# Mutational analysis of a minibinder against ThiS

The target was the thiamine biosynthesis protein ThiS from Alteromonadales.

Target sequence: MQITVNDKVTEVAEGLSLKQLLELLSVDENGLALAVNQRVINRTLWPQHALHADDQVTLFTVVAGG

Starting minibinder sequence: SIEELLRIARSFIAKFKKTAKKFEALANDKNYSKKELKRIEKEFAELGRELFEYIPKVDEEVEEMDDELDALIFRALSLATQLQKDMERFIKSN

Predicted starting complex, target first:
């Protein structure tokens, strides 16, 4: 299925979780905020949050101005 | 309470908008002060740090996701990200 990560189309397995996505992308979870379809997702829900086709995922880093 | 968290999220939005207006005024001044730019950068960095301290507290306090709160936090993060990109672009161009 296709999803979007920071405006980049990405092909992933059906039903992939947010946590699995971060592992796939080799993204450090420390200092990360994550949103799906313009809604921030609670970090405790990332292992269980299943993605759907055409979901828009946005990654935000803590390093502002740094 | 959820109402307090909503108020704080709206406060972040207002603060990032205010900082962005300060930057926009500076960026439109051909004789801009580098000292004022550093002051705006420091203000931005402090707000960013505060926002990323707030988010884990929301994660601990809220058992169910609230659609309004999650959208407000997304908006605050988006404003911060756009302001950072705009400041970086400005610095590279000047």
């Amino acid at each position: 299925m296709q999803i979007t990560v920071n405006d980049k189309v990405t092909e992933v397995a059906e039903g992939l979780s947010l946590k699995q996505l971060l592992e796939l992308l080799s993204v450090d979870e420390n200092g990360l905020a994550l949103a799906v379809n313009q809604r921030v997702i609670n970090r405790t829900l990332w292992p269980q949050h299943a993605l759907h086709a055409d979901d828009q995922v946005t990654l935000f880093t803590v390093v502002a101005g740094g | 309470s959820i109402e307090e968290l909503l108020r704080i999220a709206r406060s972040f939005i207002a603060k990032f908008k205010k900082t962005a207006k300060k930057f926009e005024a500076l960026a439109n001044d051909k004789n801009y002060s580098k000292k004022e730019l550093k002051r705006i950068e420091k203000e931005f960095a402090e707000l960013g740090r505060e926002l990323f301290e707030y988010i884990p507290k929301v994660d601990e306090e809220v058992e169910e996701m609230d659609d309004e709160l999650d959208a407000l936090i997304f908006r605050a993060l988006s404003l911060a990200t756009q302001l950072q990109k705009d400041m970086e672009r400005f610095i590279k161009s000047n």

All structures and binding outcomes described here were predicted by computation, and none was measured experimentally.

## 1. Variant F52M/E63L/D70N

With F52M, E63L and D70N, predicted binding was stronger than for the starting design. Binder M52 traded target F60 for L32, while L63 gained contact with target V40 and a backbone hydrogen bond to R39. Binder N70 hydrogen-bonded to the target backbone at Q38 and V40, plausibly because an amide, unlike a carboxylate, can donate hydrogen bonds. No mutation could be credited alone, and all three were carried forward as the parent for the next comparison.

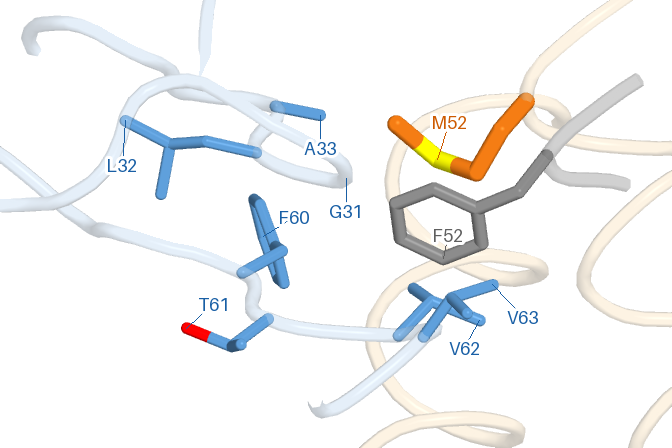
F52M beside target G31–A33 and F60–V63, with the old side chain gray, the new one orange and target residues blue. These views use one predicted model apiece and draw its polar contacts as dashes; only those that persist from model to model count as bonds in the text.

## 2. Variant F44Y/V58L/N70S

F44Y, V58L and N70S were predicted to diminish binding. Binder S70 kept the hydrogen bond to target V40 but lost Q38 and R39, suggesting that serine was too short. A new backbone hydrogen bond from binder L58 to target N42 did not compensate, and the parent was retained.

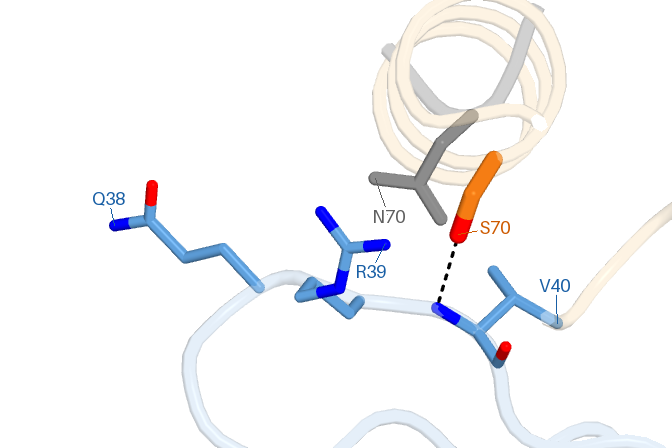
N70S beside target Q38, R39 and V40.

## 3. Variant L63T/Q84W

L63T with Q84W was expected to hurt binding and was discarded. Binder W84 rested against target T61, but the smaller, more polar T63 lost leucine's contacts with target R39 and V40. Binder E60 also released target N42 and T44.

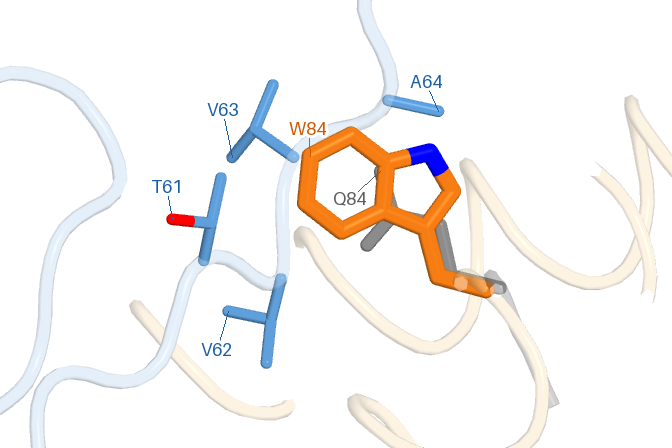
Q84W near target T61–A64.

## 4. Variant R49V/D67E

R49V and D67E left predicted binding essentially unchanged, so the parent stood. Binder V49 made nonpolar contact with target V63, while E67 lost the salt bridge to target R39. Either these effects offset each other or neither mattered much.

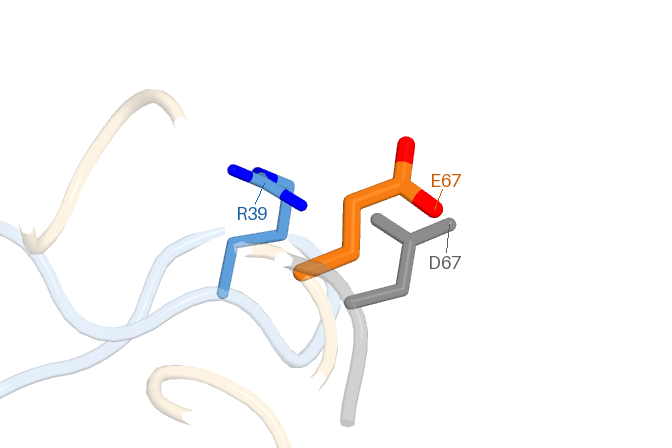
D67E beside target R39.

## 5. Variant P56T/E60L/D67W

Predicted binding was similar with P56T, E60L and D67W, which were not adopted. Binder L60 still touched target N42 and L45 but lost the hydrogen bond to T44, and binder W67 lay against target R39 in place of the salt bridge. Both polar interactions therefore appeared replaceable.

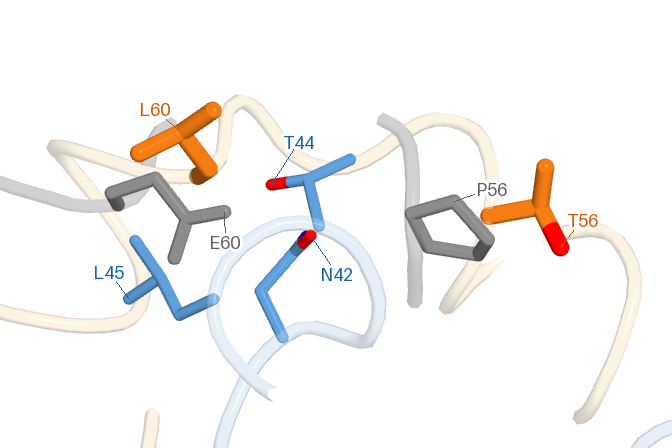
E60L and P56T near target N42, T44 and L45.

## 6. Variant E64W/D67E/N70T

E64W, D67E and N70T made predicted binding much weaker and were rejected. Although binder W64 reached target R39, I41, L45 and H49, binder E67 disengaged and T70 kept only its hydrogen bond to target V40. Since D67E had been tolerated in variant 4, the short, branched threonine or the bulky tryptophan was the likelier cause.

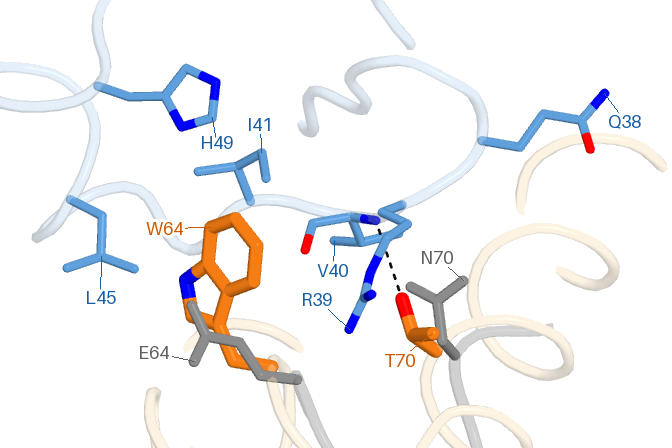
N70T and E64W with target Q38–I41, L45 and H49.

## 7. Variant L63I/F74Q/L77F

L63I, F74Q and L77F were predicted to diminish binding sharply, leaving the parent in place. The binder shifted, its I63 lost target R39 and V40, and its Q74 lost target A35 while hydrogen-bonding to the Q38 backbone. Binder F77 added contact with target V62. Glutamine probably suited the nonpolar patch poorly, although its effect was not isolated.

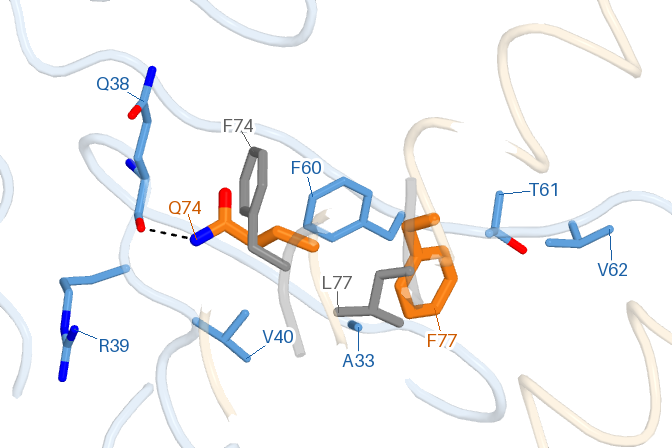
F74Q and L77F with target A33, Q38–V40 and F60–V62.

## 8. Variant M52Q/I73K

With M52Q and I73K, predicted binding was weaker, and neither was kept. The binder moved, and its Q52 held target G31 but lost L32, A33 and V62. Binder K73 stayed against target V40. Both mutations brought polar groups to nonpolar surface, where shedding water was probably costly.

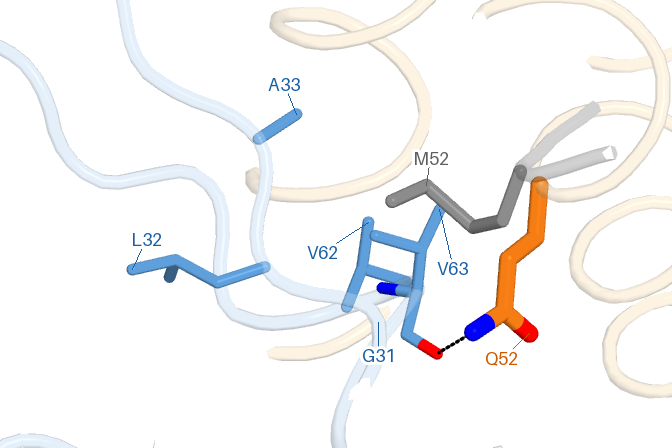
M52Q near target G31–A33, V62 and V63.

## 9. Variant E64D/D67Q/N70D

E64D, D67Q and N70D were expected to hurt binding and were set aside. In an altered binding orientation, binder Q67 touched target R39 without a salt bridge. Binder D70 hydrogen-bonded to target V40 only from backbone to backbone, consistent with the loss of asparagine's side-chain donor.

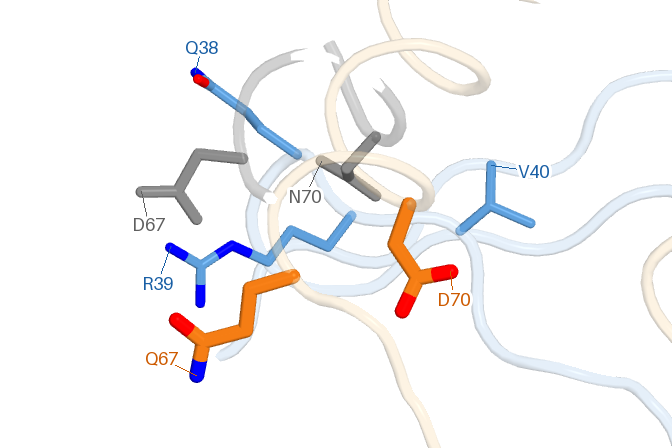
N70D and D67Q beside target Q38–V40.

## 10. Variant I2L/A80M

I2L and A80M were predicted to boost binding, and this variant became the parent. Binder M80 contacted target V62, as alanine had, while binder M52 moved from target G31 and L32 to F60 and T61. Because binder position 2 made no lasting contact, fuller nonpolar coverage by M80 was the likelier explanation.

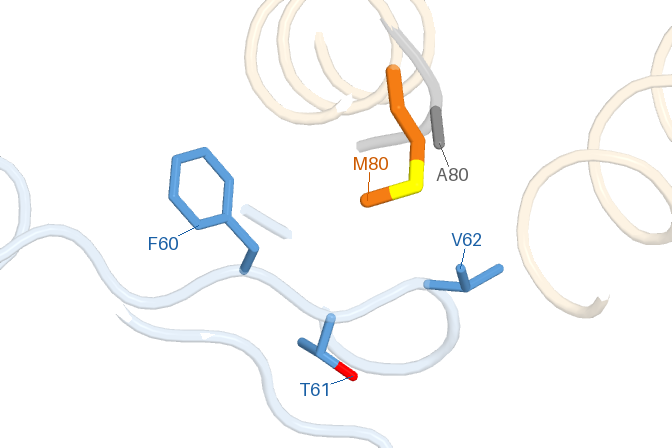
A80M beside target F60–V62.

## 11. Variant D59T/Q84K

D59T and Q84K gave weaker predicted binding than the new parent and were dropped. Binder T59 met target N42, and binder K84 exchanged target V62 for V63 and a hydrogen bond to T61. Meanwhile, binder E60 lost target N42 and T44. These mixed changes offered no clear explanation.

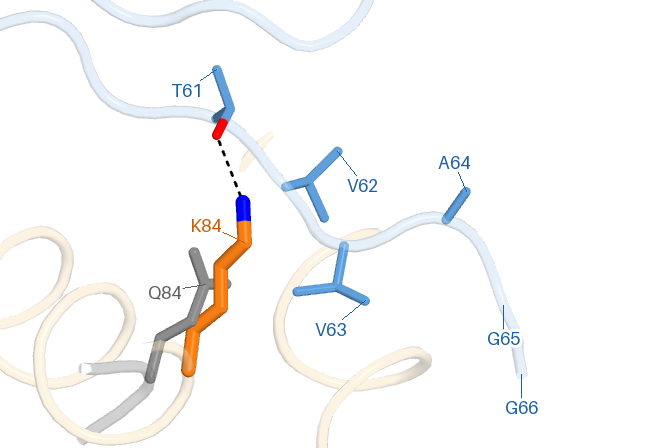
Q84K near target T61–G66.

## 12. Variant A45F/F74T

The pair A45F and F74T was expected to hurt binding, so the parent remained. Binder F45 gained target V63 and A64, but binder T74 lost target A35, V40 and F60. As in variant 7, a hydrogen bond to the target Q38 backbone apparently could not replace the aromatic ring.

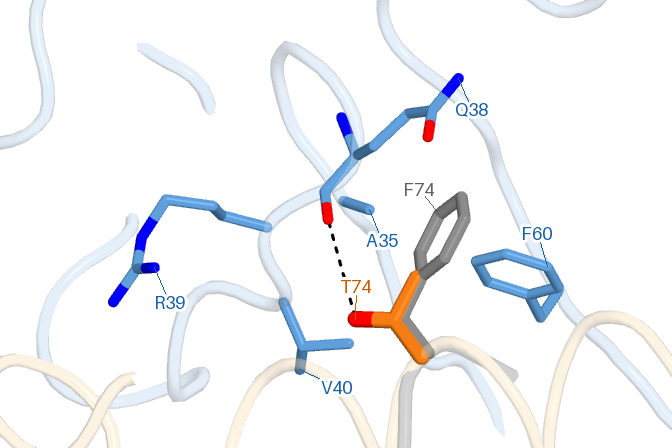
F74T with target A35, Q38–V40 and F60.

## 13. Variant M52S/E60K/S78D

Predicted binding was far weaker with M52S, E60K and S78D, which were discarded. Binder S52 retained only target V62, probably leaving nonpolar surface uncovered. Binder K60 lost the hydrogen bond to target T44, and binder D78 placed a charge near target F60; either might have added to the cost.

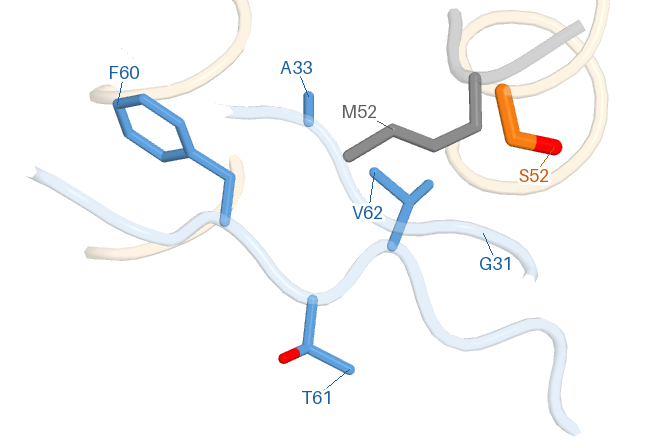
M52S near target G31, A33 and F60–V62.

## 14. Variant F74A/T81V

F74A and T81V were predicted to diminish binding and were not retained. The binder repositioned, and its A74 lost target A35, V40 and F60. Binder V81 reached target N6, T58 and F60, but apparently did not make up for the missing ring.

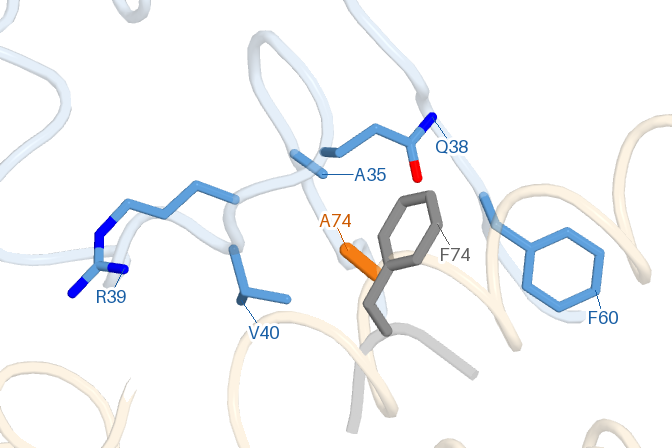
F74A with target A35, Q38–V40 and F60.

## 15. Variant E24D/M65I

E24D and M65I had no appreciable effect on predicted binding, and the parent was kept. Neither binder position had engaged the target consistently in the parent, and I65 only grazed target R39.

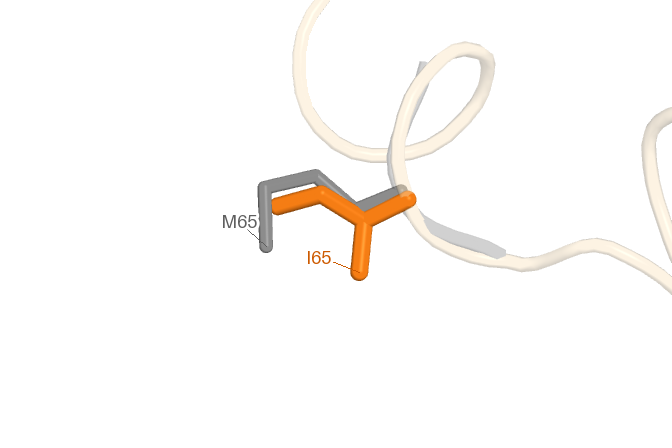
M65I, with no target residue near enough to draw.

## 16. Variant A45L/E64L

A45L and E64L were expected to help binding and were carried forward. Binder L45 brushed target V62, V63 and A64, while binder L64 preserved the backbone hydrogen bond to target R39. Binder Q84 gained a hydrogen bond to the target V63 backbone. Added nonpolar surface at the rim may have contributed, but the contacts explained the gain only partly.

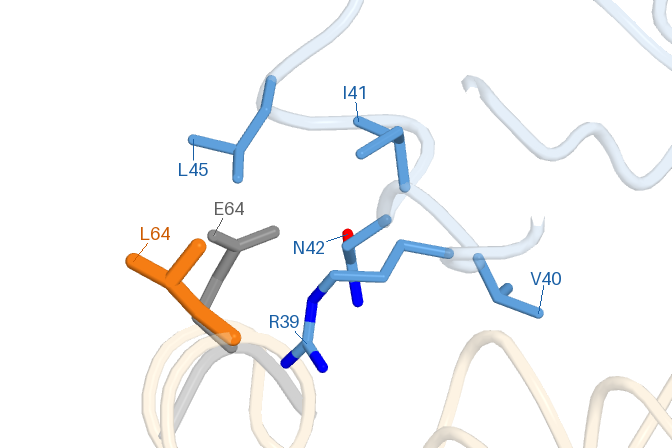
E64L near target R39–N42 and L45.

## Final design and target preferences

Variant 16 was the best design overall, with far stronger predicted binding than the starting sequence. It carried I2L, A45L, F52M, E63L, E64L, D70N and A80M.

Final sequence: SLEELLRIARSFIAKFKKTAKKFEALANDKNYSKKELKRIEKEFLELGRELMEYIPKVDEEVLLMDDELNALIFRALSLMTQLQKDMERFIKSN

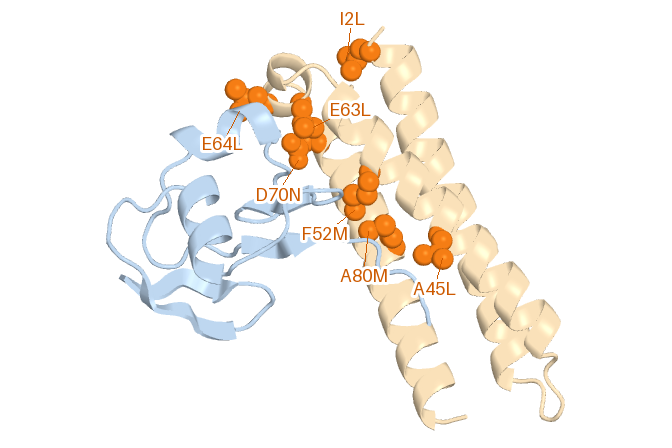
The final complex, with the target pale blue, the binder pale orange and side chains that differ from the start as orange spheres.

The predictions favored nonpolar coverage of target A33, A35, V40, F60 and V62. The binder supplied it through an aromatic ring at position 74, flexible methionines at 52 and 80, and aliphatic I73 and L77. Along the target's Q38–N42 loop, the favored binder residues were asparagine at 70, which hydrogen-bonded to the backbone, and leucine at 63. Leucines at binder positions 45 and 64 were favored as a pair.

The hydrogen bond from binder E60 to target T44 and the salt bridge from binder D67 to target R39 appeared replaceable. The predictions disfavored variants with small or polar residues at binder positions 52 or 74, lysine at 73, β-branched residues at 63, or serine, threonine or aspartate at 70. Because mutations were always combined, these preferences remained inferences, but new peripheral contacts repeatedly failed to rescue predicted binding once the nonpolar center was disrupted.